User: What is the target, and where does the binder sit on it?

Advisor: It is a bacterial TusA-related sulfurtransferase. The binder, a nanobody, sits against a strand near the target's N-terminus and a neighboring helix. These structures and outcomes are all computed, and none of the binders has been made or measured.

User: Here is the target: MAVKFEQTGDGAYSLDVRGYSCPHPQMYTKKALEKMAAGDVLTLQFDNPSSGESILAMCESSGNELIDRADGSDGSTWKIQKA

And here is the starting nanobody: QVQLQESGGGLVAAGGSLRLSCAASGNTSSIDEIGWYRQAPGKERELVASIDTIDLLLYADSVKGRFTISRDNAKNTVYLAMASLKPEDTAVYYCAAVTNEYGPKYLTRPEEVDYWGQGTQVTVSS

Structure prediction before any mutation:
Amino acid sequence: MAVKFEQTGDGAYSLDVRGYSCPHPQMYTKKALEKMAAGDVLTLQFDNPSSGESILAMCESSGNELIDRADGSDGSTWKIQKA
Amino acid sequence: QVQLQESGGGLVAAGGSLRLSCAASGNTSSIDEIGWYRQAPGKERELVASIDTIDLLLYADSVKGRFTISRDNAKNTVYLAMASLKPEDTAVYYCAAVTNEYGPKYLTRPEEVDYWGQGTQVTVSS
Repeated sequence: MAVKFEQTGDGAYSLDVRGYSCPHPQMYTKKALEKMAAGDVLTLQFDNPSSGESILAMCESSGNELIDRADGSDGSTWKIQKA
Repeated sequence: QVQLQESGGGLVAAGGSLRLSCAASGNTSSIDEIGWYRQAPGKERELVASIDTIDLLLYADSVKGRFTISRDNAKNTVYLAMASLKPEDTAVYYCAAVTNEYGPKYLTRPEEVDYWGQGTQVTVSS
């Protein structure tokens, strides 16, 4: 199963993991951030309610910073800055 | 060692389609990421698309929605299906790979690329 990770501008990326359940949203988010340079920003979309805590914990353990979040009934859009 | 051999380049009219192939041989189990760069006349090489061992697909902004990377692990071959081609897609396309031999490397960093193919010309006529 392929997950689409796209460059959206200089130093900007998007990752859409809506429709995926644990542990895939965290796993793909971690891998995407590893490919990015320090200071780059990932816009992440996910809709599994349990994924937010695991992604936040992964950010804290890796030093990546959650710099924006929008949570709604249809899912979440977060911005994470690569450390 | 890894060897990368490209095929499928050529001349195509604008709006047309083309599929590039990259056959990998040698120590292919060491490959962490494989994908395509391109270099147009007078421009720097740019990453077009890549695929890693967990099938996370990266696309450049300029090709998203038009190009599709895929692979056939049984053949150790990576494909770039190019649709809705434009004259600005004219370039030499290079297969590129990074390995895990000396720590983590990423195709997003051209200076870290371990293996390059010889390149295949894609020309899109207007």

How do they meet?

Advisor: With each chain numbered sequentially, not by an antibody scheme, the binder's CDR2 residues Asp55, Leu57 and Tyr59 form backbone hydrogen bonds along the target strand, while Leu56 lies between strand and helix. The binder's Glu33 and Asp52 form salt bridges with target Lys35, and CDR3 rests nearby. This design is our current lead.

User: Does Leu56Met weaken or strengthen the binder's grip?

Advisor: It weakens the predicted grip. Leucine packs against target Val3, Phe5, Lys31, Ala32 and Lys35. Methionine gains target Leu15 and Tyr28 but loses Val3. The branched leucine may fit this groove better than a longer, more flexible chain, so it stays.

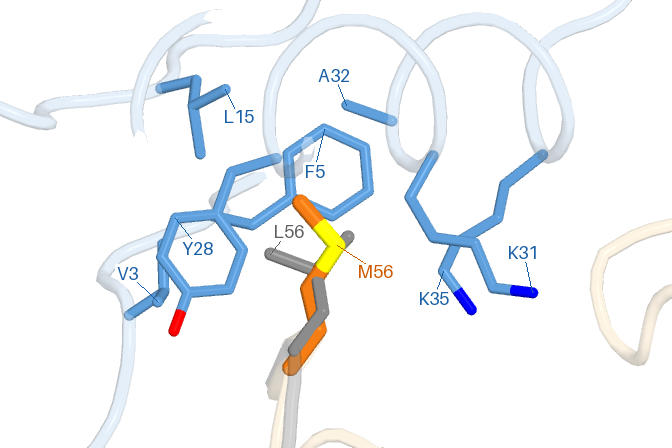
Leu56Met among target residues including Val3, Phe5, Leu15 and Tyr28, with the old side chain gray, the new one orange and the target's residues blue. In every panel, a dashed line is a polar contact in that particular model; the text counts only contacts that most of the models share.

User: Does Leu57Phe help or hurt?

Advisor: It hurts, by the predictions. Both residues touch target Ala2, but phenylalanine loses the backbone hydrogen bonds to target Val3 and Phe5. The bulkier ring probably disturbs the strand pairing.

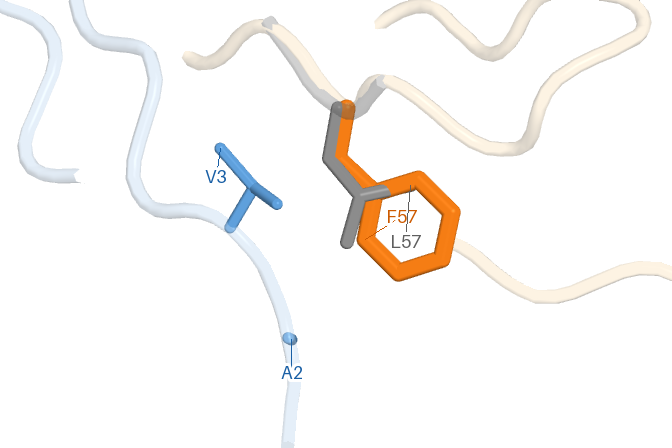
Leu57Phe beside target Ala2 and Val3.

User: What do Asp55Phe and Leu57Phe together do to affinity?

Advisor: They lower predicted affinity sharply. In the current lead, both positions hydrogen-bond to the target's backbone, whereas this mutant cannot be placed reliably. Leu57Phe is already harmful alone, and the further drop could come from Phe55 or from the combination.

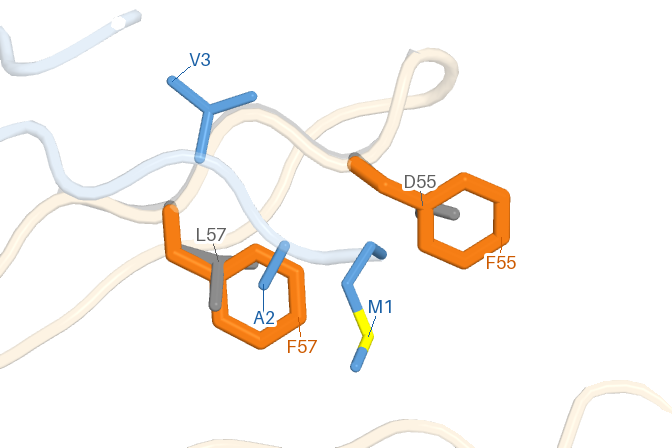
Asp55Phe and Leu57Phe near target Met1, Ala2 and Val3.

User: Do Asp55Tyr and Glu101Asp make this a weaker binder?

Advisor: No, a stronger one in the predictions, and it becomes the current lead. Tyr55 keeps the backbone bond to target Val3 and adds packing against target Ala2. Binder position 101, in CDR3, has no lasting contact with either side chain. The new packing is a plausible explanation, though this mutant does not separate the two mutations.

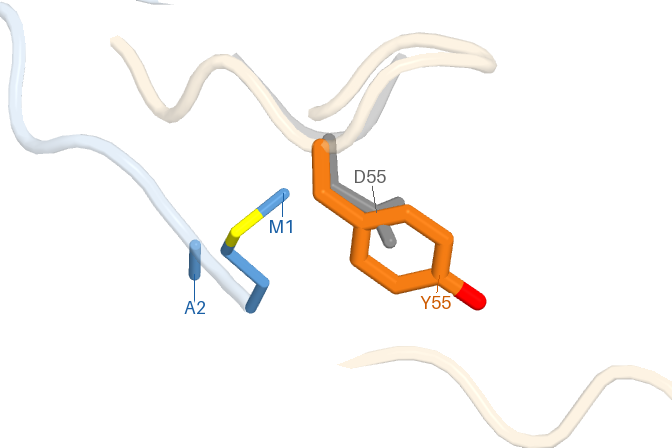
Asp55Tyr beside target Met1 and Ala2.

User: Is the grip tighter or looser with Asp32Tyr?

Advisor: It is predicted to be looser, so Asp32 stays. This CDR1 position only grazes target Lys31, before and after. Losing a negative charge near that lysine might matter, but the contacts do not explain the drop.

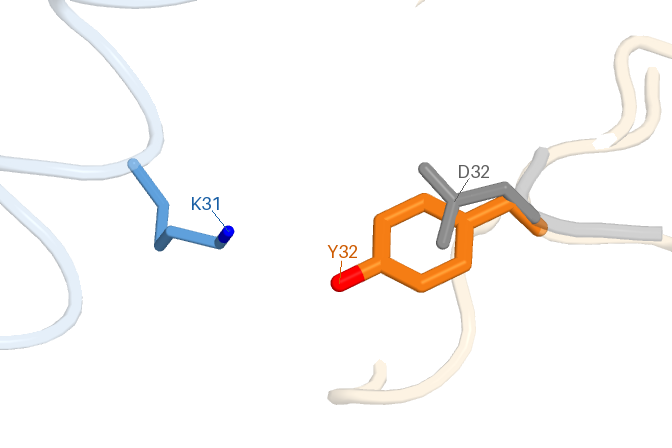
Asp32Tyr near target Lys31.

User: Does Tyr59Trp help or hurt?

Advisor: It hurts predicted binding badly. The backbone bonds to target Phe5 and Gln7 survive, but tyrosine's packing against target Lys4 and Glu6 is lost. Nearby, binder Asp61 trades packing against target Gln7 for a backbone bond, and binder Lys64 gains a salt bridge to target Glu6. Those gains apparently cannot offset a ring that no longer lies against the strand.

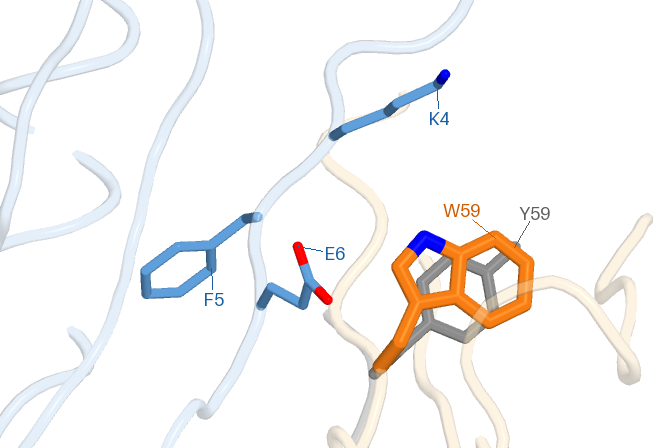
Tyr59Trp alongside target Lys4, Phe5 and Glu6.

User: What does Glu112Ala do to affinity for the target?

Advisor: It raises the computed affinity, and joins Asp55Tyr and Glu101Asp in the current lead. Neither glutamate nor alanine at this CDR3 position keeps in contact with the target, so the contacts offer no explanation. An indirect effect on loop shape or overall charge is possible.

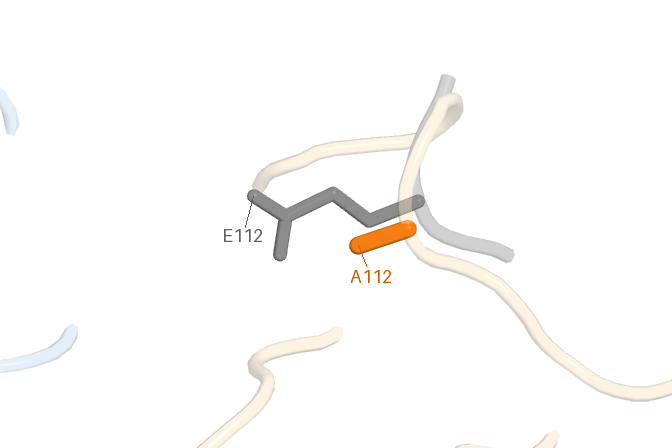
Glu112Ala, with no target residue close enough to be drawn.

User: Do Asp52Thr and Tyr55Val make the binder weaker?

Advisor: Yes, it is predicted to be far weaker, with no dependable placement on the target. Threonine lacks the charge behind Asp52's salt bridge to target Lys35, and valine removes the ring that rests against target Ala2. Either loss could contribute.

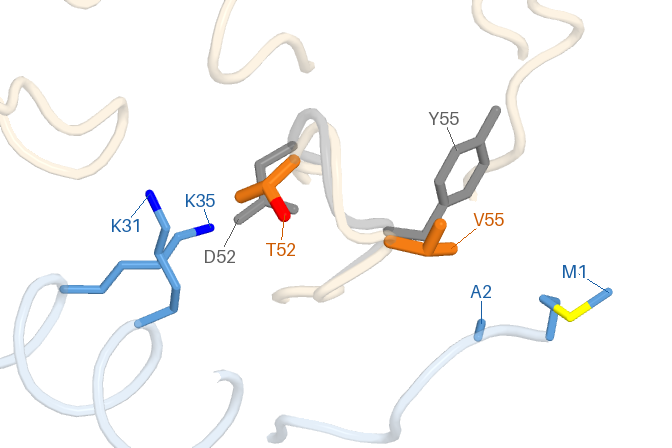
Asp52Thr and Tyr55Val with target Met1, Ala2, Lys31 and Lys35.

User: Does Tyr55Phe weaken or strengthen the grip?

Advisor: Neither, the modelled grip is essentially unchanged. Phenylalanine keeps both the packing against target Ala2 and the backbone bond to target Val3, so the hydroxyl seems dispensable. This also suggests that the earlier trouble with Phe55 depends on having Phe57 nearby. The current lead keeps Tyr55.

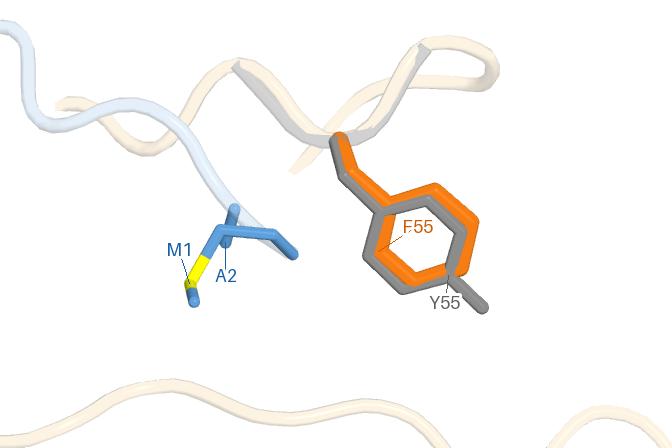
Tyr55Phe beside target Met1 and Ala2.

User: Does Asp52Tyr help or hurt?

Advisor: It hurts a great deal in the predictions. A large neutral ring replaces the small acid paired with target Lys35, and no convincing bound arrangement emerges. Lost charge and crowding are both plausible causes.

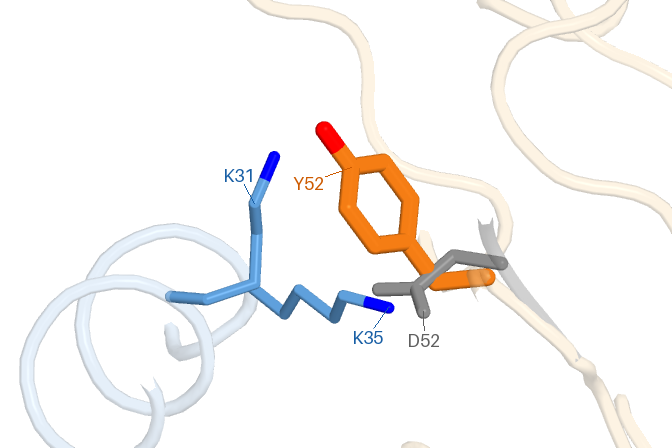
Asp52Tyr, laid onto the earlier design's pose, near target Lys31 and Lys35.

User: What happens to affinity with Glu33Gln and Tyr106Asn?

Advisor: Predicted affinity falls steeply. In the current lead, Glu33 in CDR1 forms a salt bridge with target Lys35, while Tyr106 in CDR3 hydrogen-bonds to target Glu34 and packs against both of those target residues. The mutant's placement is too uncertain to read. It gives up a charge and a ring together, so neither can take the blame alone.

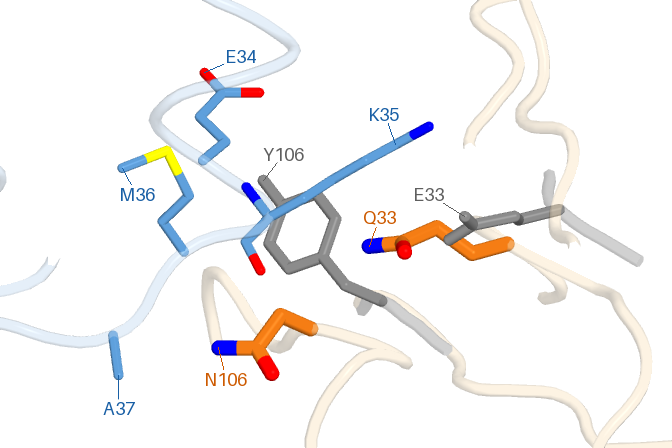
Glu33Gln and Tyr106Asn with target Glu34, Lys35, Met36 and Ala37.

User: Does Leu57Arg make this a weaker binder?

Advisor: Yes, much weaker by prediction. Leucine touches target Ala2 and pairs its backbone with target Val3 and Phe5, while the arginine mutant finds no clear seat. Together with Leu57Phe, this suggests that the pairing works best with a compact, nonpolar side chain here.

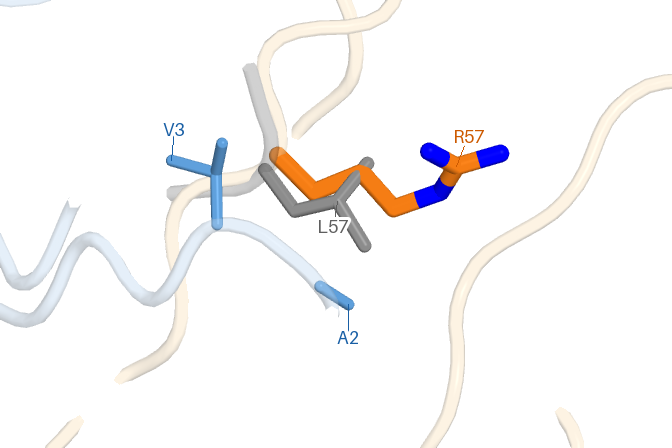
Leu57Arg beside target Ala2 and Val3.

User: Does Leu58Val loosen or tighten the grip?

Advisor: It loosens the predicted grip. Leucine, in CDR2, reaches target Phe5 and Tyr13, but the shorter valine reaches only Phe5. Binder Arg109 picks up a contact with target Ala37, apparently too little to replace the lost hydrophobic packing.

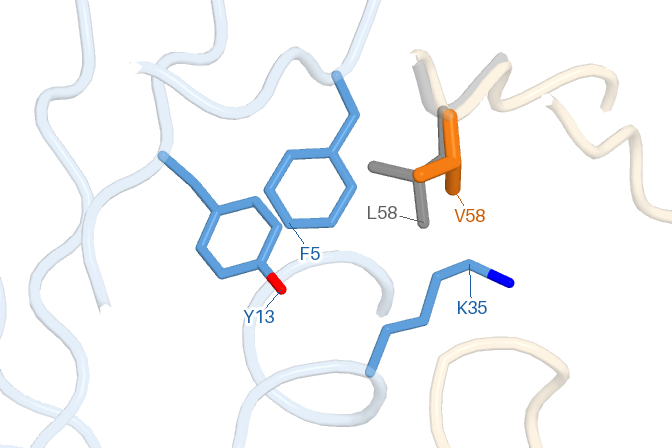
Leu58Val with target Phe5, Tyr13 and Lys35.

User: Does Asp52Glu help or hurt?

Advisor: It hurts computed binding severely. Aspartate forms a salt bridge with target Lys35, and although glutamate keeps the charge, the mutant has no reliable bound position. Charge alone therefore seems insufficient, and one extra methylene may spoil the geometry.

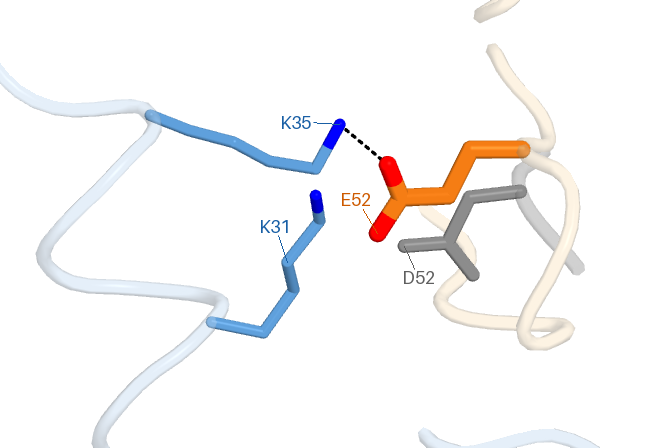
Asp52Glu near target Lys31 and Lys35.

User: What do Asp52Trp and Leu58Val do to affinity?

Advisor: They greatly lower the expected affinity, and leave the complex uncertain. Tryptophan cannot reproduce the salt bridge to target Lys35, and valine on its own already loses target Tyr13. The result fits the other replacements of Asp52, though both mutations may contribute.

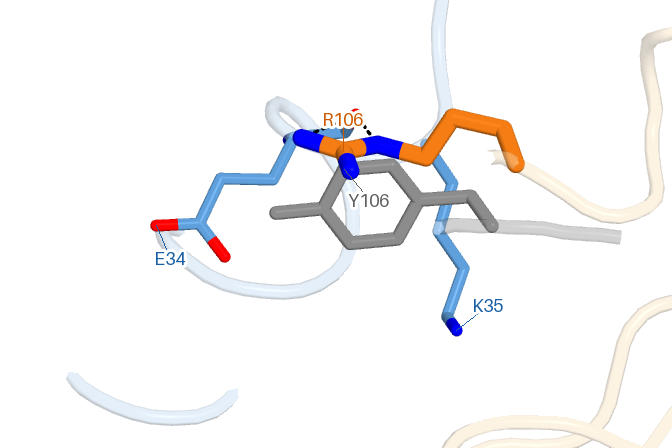
Tyr106Arg beside target Glu34 and Lys35 is shown here.

User: Do Tyr59Leu and Tyr106Arg make the binder weaker?

Advisor: Yes, far weaker in the predictions, and its new contacts cannot be read with confidence. The mutations remove the ring lying against target Lys4 and Glu6 and the ring lying against target Glu34 and Lys35. Arginine might also be repelled by that lysine, but the individual effects are not separated.

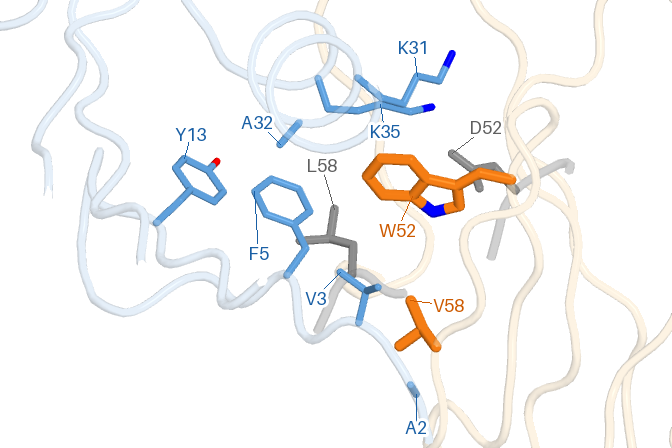
Asp52Trp and Leu58Val among target residues including Phe5, Tyr13, Lys31 and Lys35.

User: Do Tyr55Asp and Arg109Asn weaken or strengthen the grip?

Advisor: They weaken the modelled grip. Asp55 keeps its backbone bond to target Val3 but loses target Ala2. In CDR3, Asn109 removes a positive charge near target Lys82, yet forfeits arginine's hydrogen bond to the backbone of target Met36. Binder Leu56 also loses contact with target Lys35. This is consistent with a useful ring at position 55, without isolating it.

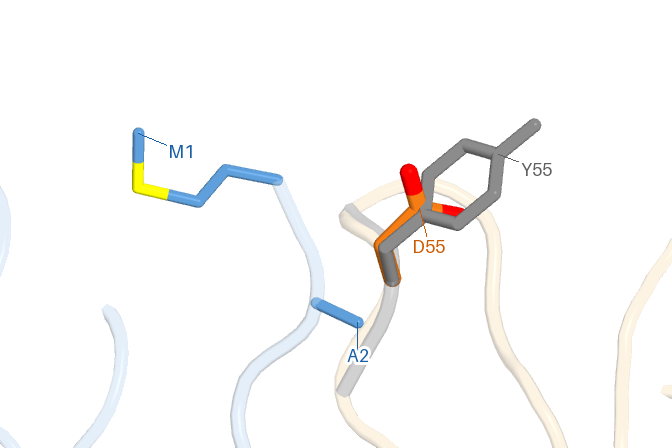
Tyr55Asp beside target Met1 and Ala2.

User: Which design comes out best overall?

Advisor: The one carrying Asp55Tyr, Glu101Asp and Glu112Ala. It is predicted to bind far better than the starting nanobody, with moderate confidence in its interface.

Its sequence is: QVQLQESGGGLVAAGGSLRLSCAASGNTSSIDEIGWYRQAPGKERELVASIDTIYLLLYADSVKGRFTISRDNAKNTVYLAMASLKPEDTAVYYCAAVTNDYGPKYLTRPEAVDYWGQGTQVTVSS

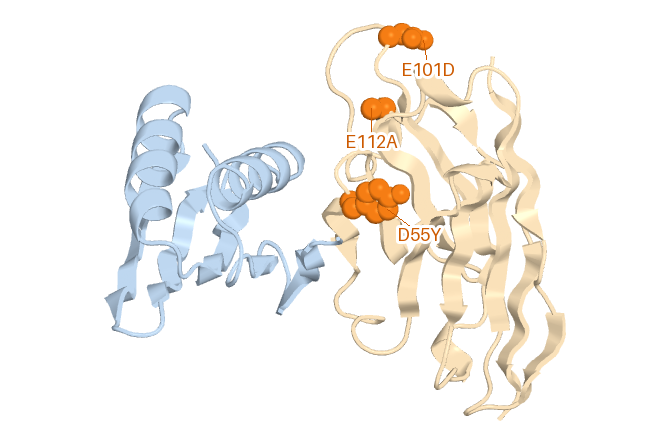
The whole final complex, with the target pale blue, the binder pale orange and the side chains that differ from the start as orange spheres.

User: What does this target want from a binder?

Advisor: The predictions favor a CDR2 that pairs its backbone with target Val3, Phe5 and Gln7 and carries closely fitting side chains. That means leucine at binder positions 56, 57 and 58, tyrosine at 59, and probably an aromatic ring at 55, where tyrosine and phenylalanine do about equally well.

At the helix, they favor acidic partners for target Lys35, most clearly the short aspartate at binder position 52. The binder's Glu33, Tyr106 and Arg109 also look worth keeping, although that evidence comes only from double mutants. Away from the contacts, alanine is preferred to glutamate at 112, for reasons that remain unclear.

They disfavor replacing the binder's Asp52, even with glutamate, along with methionine at 56, a bulkier or positively charged residue at 57, a shorter one at 58 and tryptophan at 59.